The target is a homing endonuclease associated repeat-containing protein from Eubacteriales.

Target sequence: MENKTFQEGRSFNRKVIGRTKEALRALNVQFAQEHAEDSDDMLLEYVRQEAVRFGFTPNAGEIIGGAYISFRFGGWKHVIAAAGLPSPKRQRPITSRKIFQDEFERQTQLYARELRDQEAEEHPEKAGKP

Starting nanobody, numbered sequentially along the chain: QVQLQESGGGLEQPGGSLRLSCATSGVISNVVAMGWYRQAPGKQRELVATFGFEGAIKYADFVEGRFTISRDNAKNTVYLQMNGLRPEDTAVYYCHALVYHRGRGGVTHYWGQGTQVTVSS

Backbone model:
């Protein structure tokens, strides 16, 4: 079998894409549940720390919890301004995709394991179902 | 300023049902979470059910599928359908909203006056 890139061999599989979007949504919902009462300063400091880790100003979709933080401040541009960060570049650096994808995959695997463990604990009769 | 008004409490037999309602008045933009807590005598107030960010629903473990939270977005009203009532569900039930106020640097908790639910054998 030819060794093709992910996009060519399994690109845009609806089921795979749907599960990835579901996992990202679940991570953002979990963030919102855990950080709902965080102050504005705490949320902005988290964004600043992520910007340092990335080496540039991230977009909301590049940060776990970015959807909730954007909601709090009325838009991602307001988050960036309040955090004192430069405007994000129109063209993303090539390395940003790798950094985000690696972190997203790691967090998704951790979340999926936690969800299976939680479901098995709460609903033993459902533990074997896909 | 947000005001919350509960209704629908009362006395029921074990296995019975009640439907609680929480009507909201005032400006209610930027609601982070809204739902129900309860407090039995001598116990701390505890979460029962809540709508959170993007409509995610969370239930306390003790609910065990017996209660269903719902809402009417047009009326800013939240409901708690309580089925399979048990004596340990006896408590004052409070409507709760967690609201973000721009310029205050965080969120504010709003509570209703509470409605009594009593389940007696």
């Amino acid at each position: 079998m030819e060794n093709k890139t992910f996009q060519e061999g399994r690109s845009f599989n609806r089921k795979v894409i749907g599960r990835t979007k579901e996992a990202l949504r679940a991570l953002n919902v979990q963030f919102a549940q855990e950080h709902a009462e965080d102050s504005d300063d705490m949320l902005l400091e988290y964004v600043r720390q992520e910007a340092v880790r990335f080496g540039f100003t991230p977009n909301a979709g590049e940060i776990i919890g970015g959807a909730y933080i954007s909601f709090r401040f009325g838009g991602w541009k307001h988050v960036i301004a309040a955090a004192g960060l430069p405007s994000p570049k129109r063209q993303r650096p090539i390395t940003s995709r790798k950094i985000f994808q690696d972190e997203f995959e790691r967090q998704t695997q951790l979340y999926a394991r936690e969800l299976r463990d939680q479901e098995a604990e709460e609903h033993p009769e459902k533990a074997g179902k896909p | 300023q947000v005001q919350l008004q509960e209704s629908g409490g009362g006395l029921e037999q074990p296995g019975g049902s009640l439907r609680l309602s929480c009507a909201t008045s005032g400006v209610i933009s930027n609601v982070v979470a809204m739902g129900w807590y309860r407090q039995a005598p001598g116990k701390q107030r505890e979460l029962v059910a809540t709508f959170g960010f993007e409509g995610a629903i969370k239930y306390a473990d003790f609910v065990e599928g017996r209660f269903t939270i719902s809402r009417d977005n047009a009326k800013n009203t939240v409901y708690l359908q309580m089925n399979g009532l048990r004596p340990e569900d006896t408590a004052v039930y409070y409507c709760h909203a967690l609201v973000y106020h721009r310029g205050r640097g965080g969120v504010t908790h709003y509570w209703g006056q509470g409605t009594q639910v009593t389940v007696s054998s």

All structures here are computer models, and the effects on binding are predicted from them rather than measured.

The first mutant changes F to E at position 53, in the binder's CDR2, where the phenyl ring rests against target residues A32, A67, Y68 and F71. Predicted binding is weaker than for the starting design. No reliable bound arrangement emerges, probably because a carboxylate is costly to bury among methyl groups and aromatic rings.

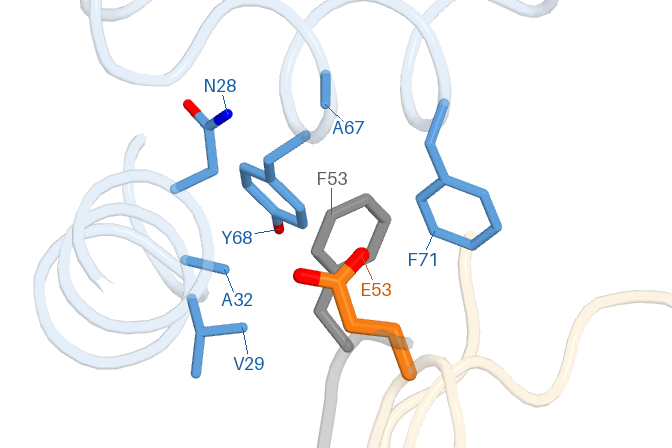
F to E at position 53 is overlaid on the earlier pose near target A32, A67, Y68 and F71, with the old side chain gray, the new one orange and target residues blue. Only one of the repeated predictions is pictured each time, with dashes for its possible hydrogen bonds; the text goes by what most predictions agree on, which may be fewer bonds.

The next mutant combines I to L at position 28, a CDR1 site without steady target contact, and V to S at position 107, where the CDR3 valine lies against target E37. It is a poorer predicted binder. Its placement is uncertain, and either substitution could be responsible.

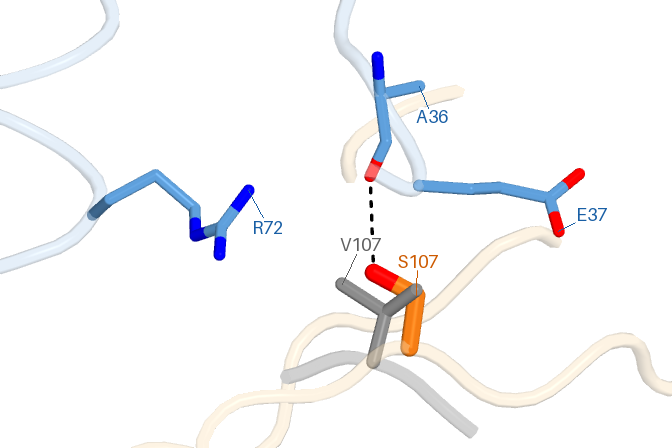
V to S at position 107 is shown with target A36, E37 and R72.

N to F at position 30 comes with G to S at position 105. Binder N30 grazes target F71, while G105 shares a backbone-to-backbone hydrogen bond with target D40. This mutant is predicted to bind more weakly, so the starting design remains the running best. No dependable contacts can be assigned; serine may restrict a loop shape that glycine allows, or phenylalanine may be too bulky.

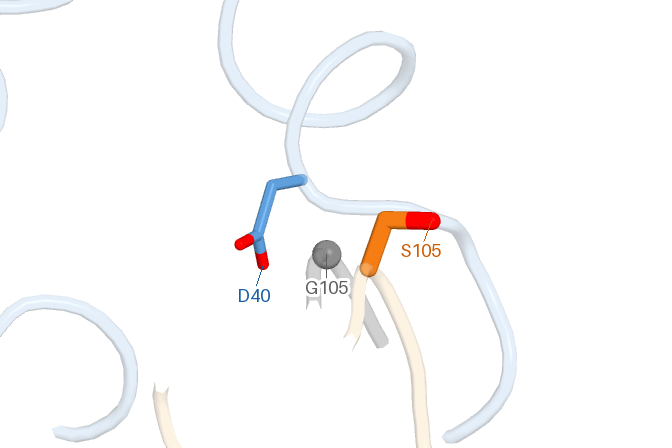
G to S at position 105 is shown with target D40.

Another mutant carries N to Q at position 30 and V to T at position 107, replacing the residues that graze target F71 and rest on target E37, respectively. Predicted binding is stronger, and it becomes the running best. Binder Q30 lies against F71 and hydrogen-bonds to its backbone, while T107 lightly brushes target A36, E37 and R72. Glutamine's extra methylene plausibly brings the amide within reach, although the two substitutions cannot be credited separately.

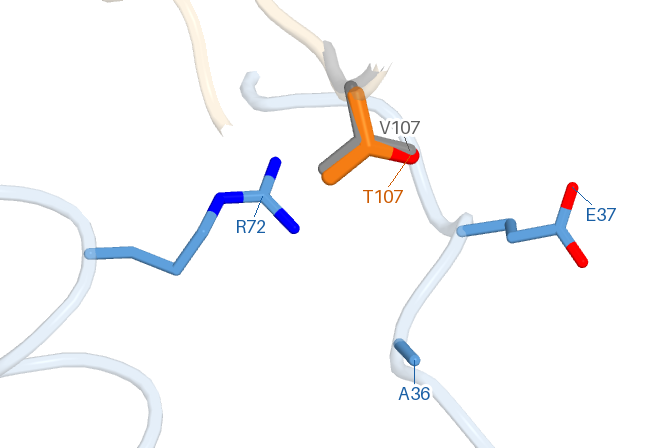
V to T at position 107 is shown with target A36, E37 and R72.

On this background, Y to P at position 100 is paired with T to I at position 107. Binder Y100 hydrogen-bonds to target D40 and leans on D40 and R72, whereas T107 has only its light contacts. The mutant is a far poorer predicted binder. It finds no convincing placement, perhaps because proline constrains the CDR3 backbone, though isoleucine may contribute.

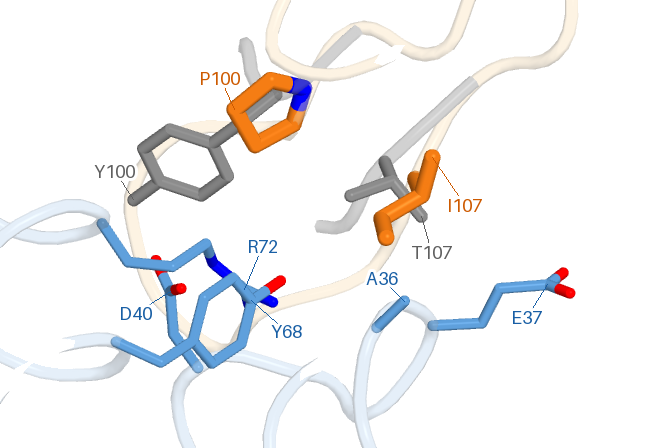
Y to P at position 100 and T to I at position 107 are overlaid on the earlier pose near target E37, D40 and R72.

F to D at position 53 and G to R at position 105 replace the ring on the target's nonpolar patch and the glycine bonded to target D40. Predicted binding is much weaker. The complex cannot be modelled with confidence. Aspartate probably suits the patch as badly as glutamate, and arginine may also crowd the loop.

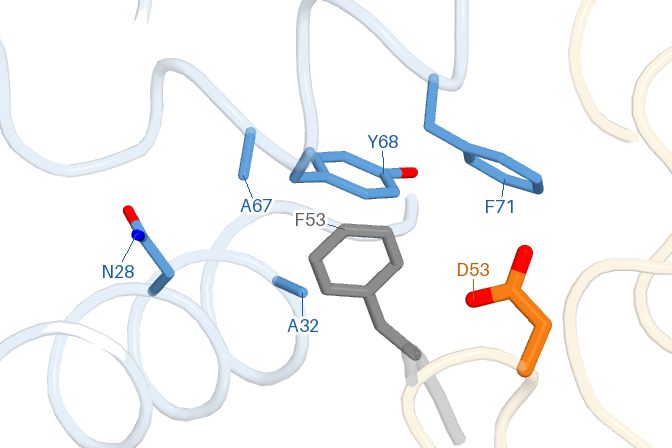
F to D at position 53 is overlaid on the earlier pose near target A32, A67, Y68 and F71.

V to L at position 31 lengthens a CDR1 side chain that only skims target F71. Predicted binding is essentially unchanged, and the substitution is not kept. Leucine skims F71 too, so its added carbon apparently finds little to cover.

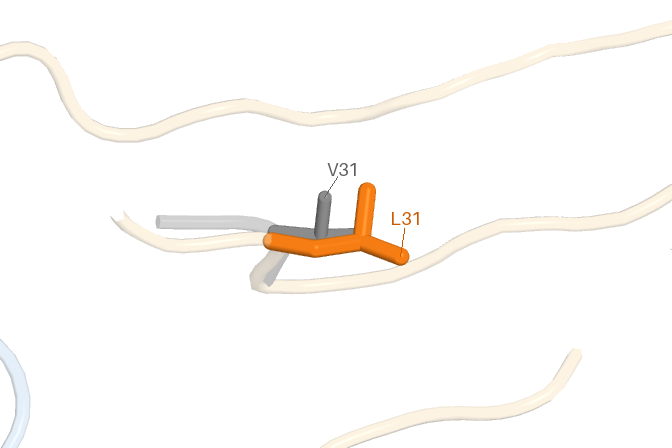
V to L at position 31 is shown with no target residue near enough to draw.

E to R at position 54 alters a CDR2 residue that meets target R25 through both a salt bridge and a backbone hydrogen bond. The mutant is predicted to bind far more weakly. No trustworthy pose results, and the likely cause is that an attractive charge pair becomes two neighboring positive charges.

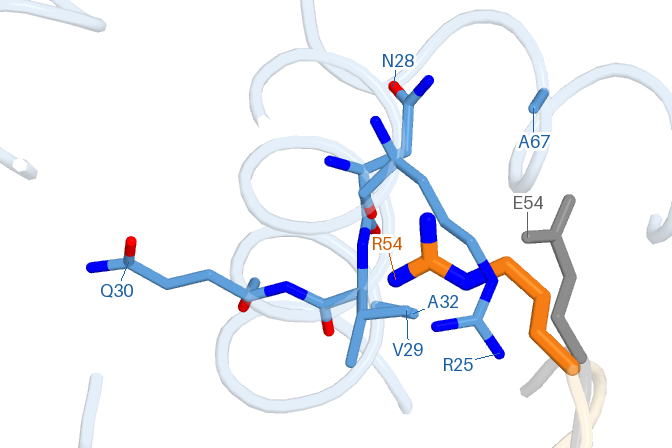
E to R at position 54 is overlaid on the earlier pose near target R25, N28 and V29.

G to D at position 55 accompanies Y to S at position 100. Binder G55 has no lasting target contact, while Y100 engages target D40 and R72. The result is a better predicted binder, and both substitutions are carried forward. D55 also lacks a steady partner, but S100 hydrogen-bonds to the backbone of R72. The nanobody shifts, settling its T107 against R72, while its Q30 loses hold of target F71 and its E54 loses the backbone bond to target R25. A smaller residue at 100 may let CDR3 seat differently, but this mixed exchange of contacts does not clearly explain the gain.

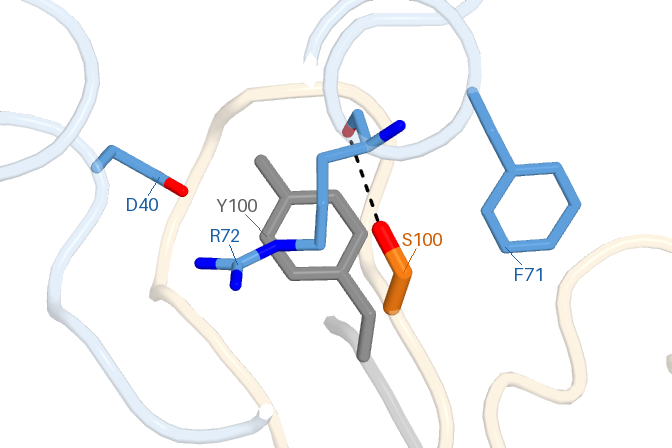
Y to S at position 100 is shown with target D40, F71 and R72.

The following mutant has F to L at position 53 and S to Q at position 100. The old residues cover the target's nonpolar patch and bond to its R72 backbone, respectively. Predicted binding is far weaker, and the bound geometry is unresolved. Leucine may lack the ring's broad, flat surface, or glutamine may not fit the shifted loop.

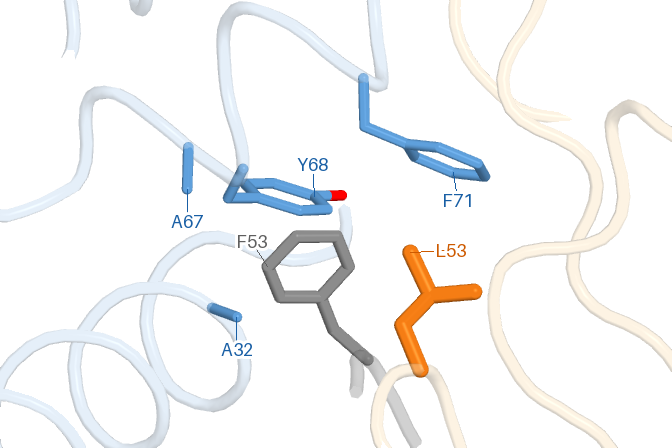
F to L at position 53 is overlaid on the earlier pose near target A32, A67, Y68 and F71.

V to L at position 31 is tried again, now on a running best whose V31 makes no steady target contact. The mutant is predicted to bind more tightly and becomes the running best. L31 itself only brushes target F71, but binder Q30 regains its contact and hydrogen bond with F71, and binder H109 settles against target E37. Binder S100 loses its bond to target R72. The benefit seems indirect and dependent on background, since the same substitution was neutral before the pose shifted.

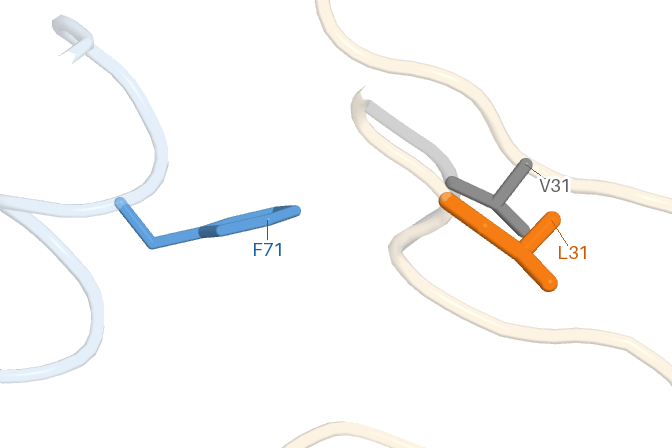
V to L at position 31 is shown with target F71.

F to E at position 53 also returns, with the ring still seated on target A32, A67, Y68 and F71. This is a much poorer predicted binder, with no credible pose. The patch apparently still disfavors a charge in place of the ring.

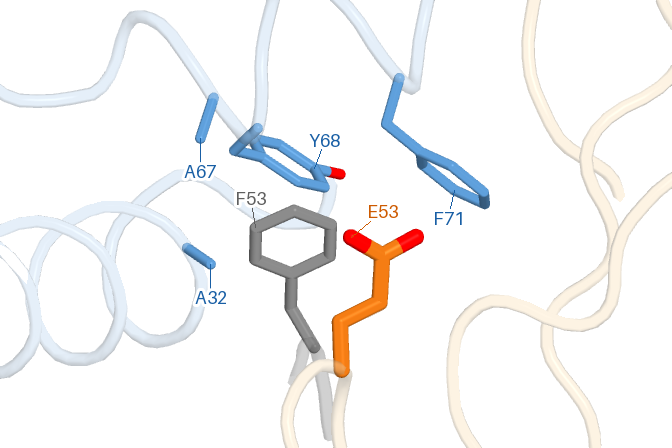
F to E at position 53 is overlaid on the running best's pose near target A32, A67, Y68 and F71.

Q to T at position 30 is combined with G to S at position 106. Binder Q30 lies against target F71 and bonds to its backbone, and the G106 backbone bonds to target D40. Predicted binding is much weaker. T30 still rests on F71 and S106 grazes target D40 and F73, but both hydrogen bonds are gone. Binder V32 leaves target Y68, and L98 leaves target A36 and E37. In exchange, binder F53 reaches target N28 and V29, and E54 gains a salt bridge to target R25. Threonine may be too short and serine may distort the turn, with costs that the new contacts seemingly cannot repay.

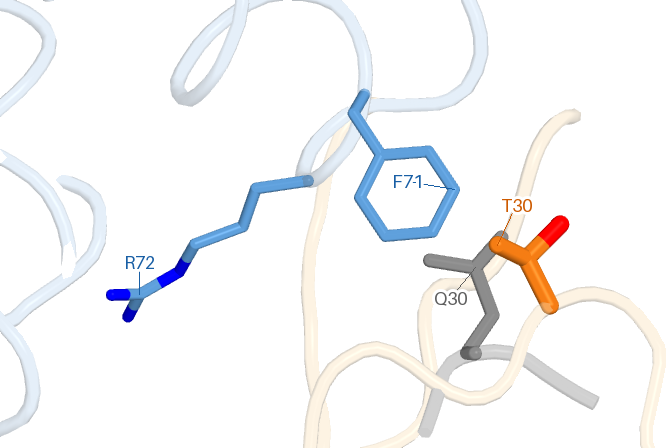
Q to T at position 30 is shown with target F71 and R72.

G to A at position 106 comes with H to K at position 109. The glycine bonds through its backbone to target D40, and the histidine touches and hydrogen-bonds to target E37. The mutant is predicted to bind far more weakly. A106 now lies against target S39 and K109 forms a salt bridge with E37, but binder R102 and G103 lose their backbone bonds to target R72, as does R104 to D40. Plausibly the added methyl rearranges the loop, and one ion pair cannot replace that network, though lysine may share the blame.

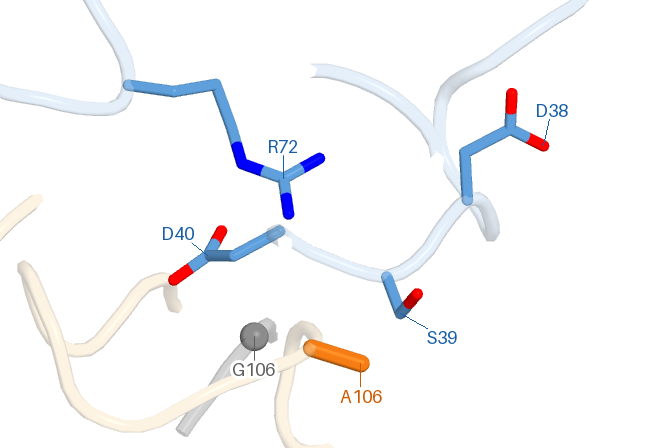
G to A at position 106 is shown with target D38, S39, D40 and R72.

F to V at position 53 is paired with S to Y at position 100. Binder F53 covers the nonpolar patch, while S100 now only skims target F71 and R72. The outcome is a far poorer predicted binder that cannot be placed reliably. Valine is probably too small for the patch, and the restored tyrosine may no longer fit.

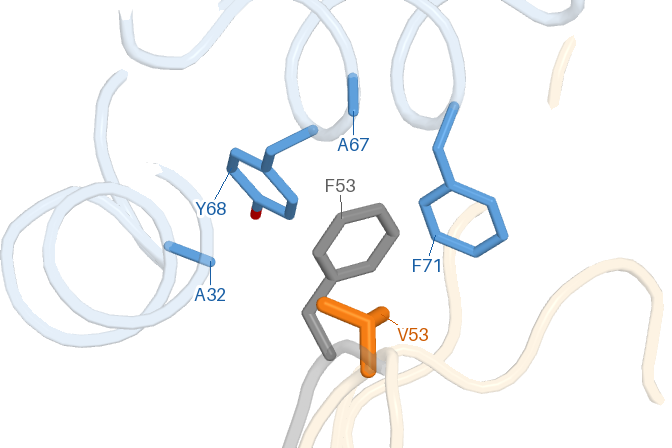
F to V at position 53 is overlaid on the earlier pose near target A32, A67, Y68 and F71.

The best design overall carries N to Q at position 30, V to L at 31, G to D at 55, Y to S at 100 and V to T at 107. It is predicted to bind far more tightly than the starting nanobody, and its interface is modelled with moderate confidence.

Final sequence: QVQLQESGGGLEQPGGSLRLSCATSGVISQLVAMGWYRQAPGKQRELVATFGFEDAIKYADFVEGRFTISRDNAKNTVYLQMNGLRPEDTAVYYCHALVSHRGRGGTTHYWGQGTQVTVSS

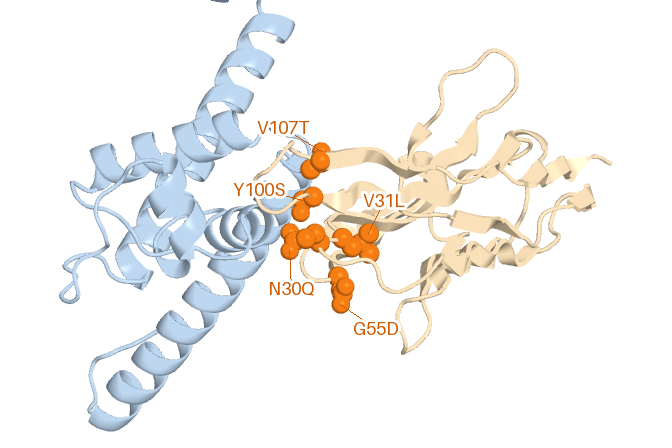
The final complex is shown with the target pale blue, the binder pale orange and side chains that differ from the start as orange spheres.

For this target, the predictions favor a phenylalanine at binder position 53, covering target A32, A67, Y68 and F71. Small nonpolar binder residues flank it, with V32 on target Y68 and A56 on target V29. Every mutant that replaces the ring fares worse, although only glutamate is tested alone. In CDR1, the favored combination is a glutamine at 30, long enough to reach the backbone of target F71, and a leucine at 31, which helps once D55 and S100 are present.

In CDR3, the predictions favor a glycine-rich loop that binds through its backbone: R102 and G103 bond to target R72, and R104, G105 and G106 to target D40. Around the loop, binder L98 rests on target A36 and E37, T107 on R72, and H109 hydrogen-bonds to E37, with a small serine at 100. The changes to avoid are an acid at 53, a charge reversal at 54 (although the final model lacks the salt bridge there) and probably any side chain at 105 or 106, a conclusion drawn only from paired substitutions.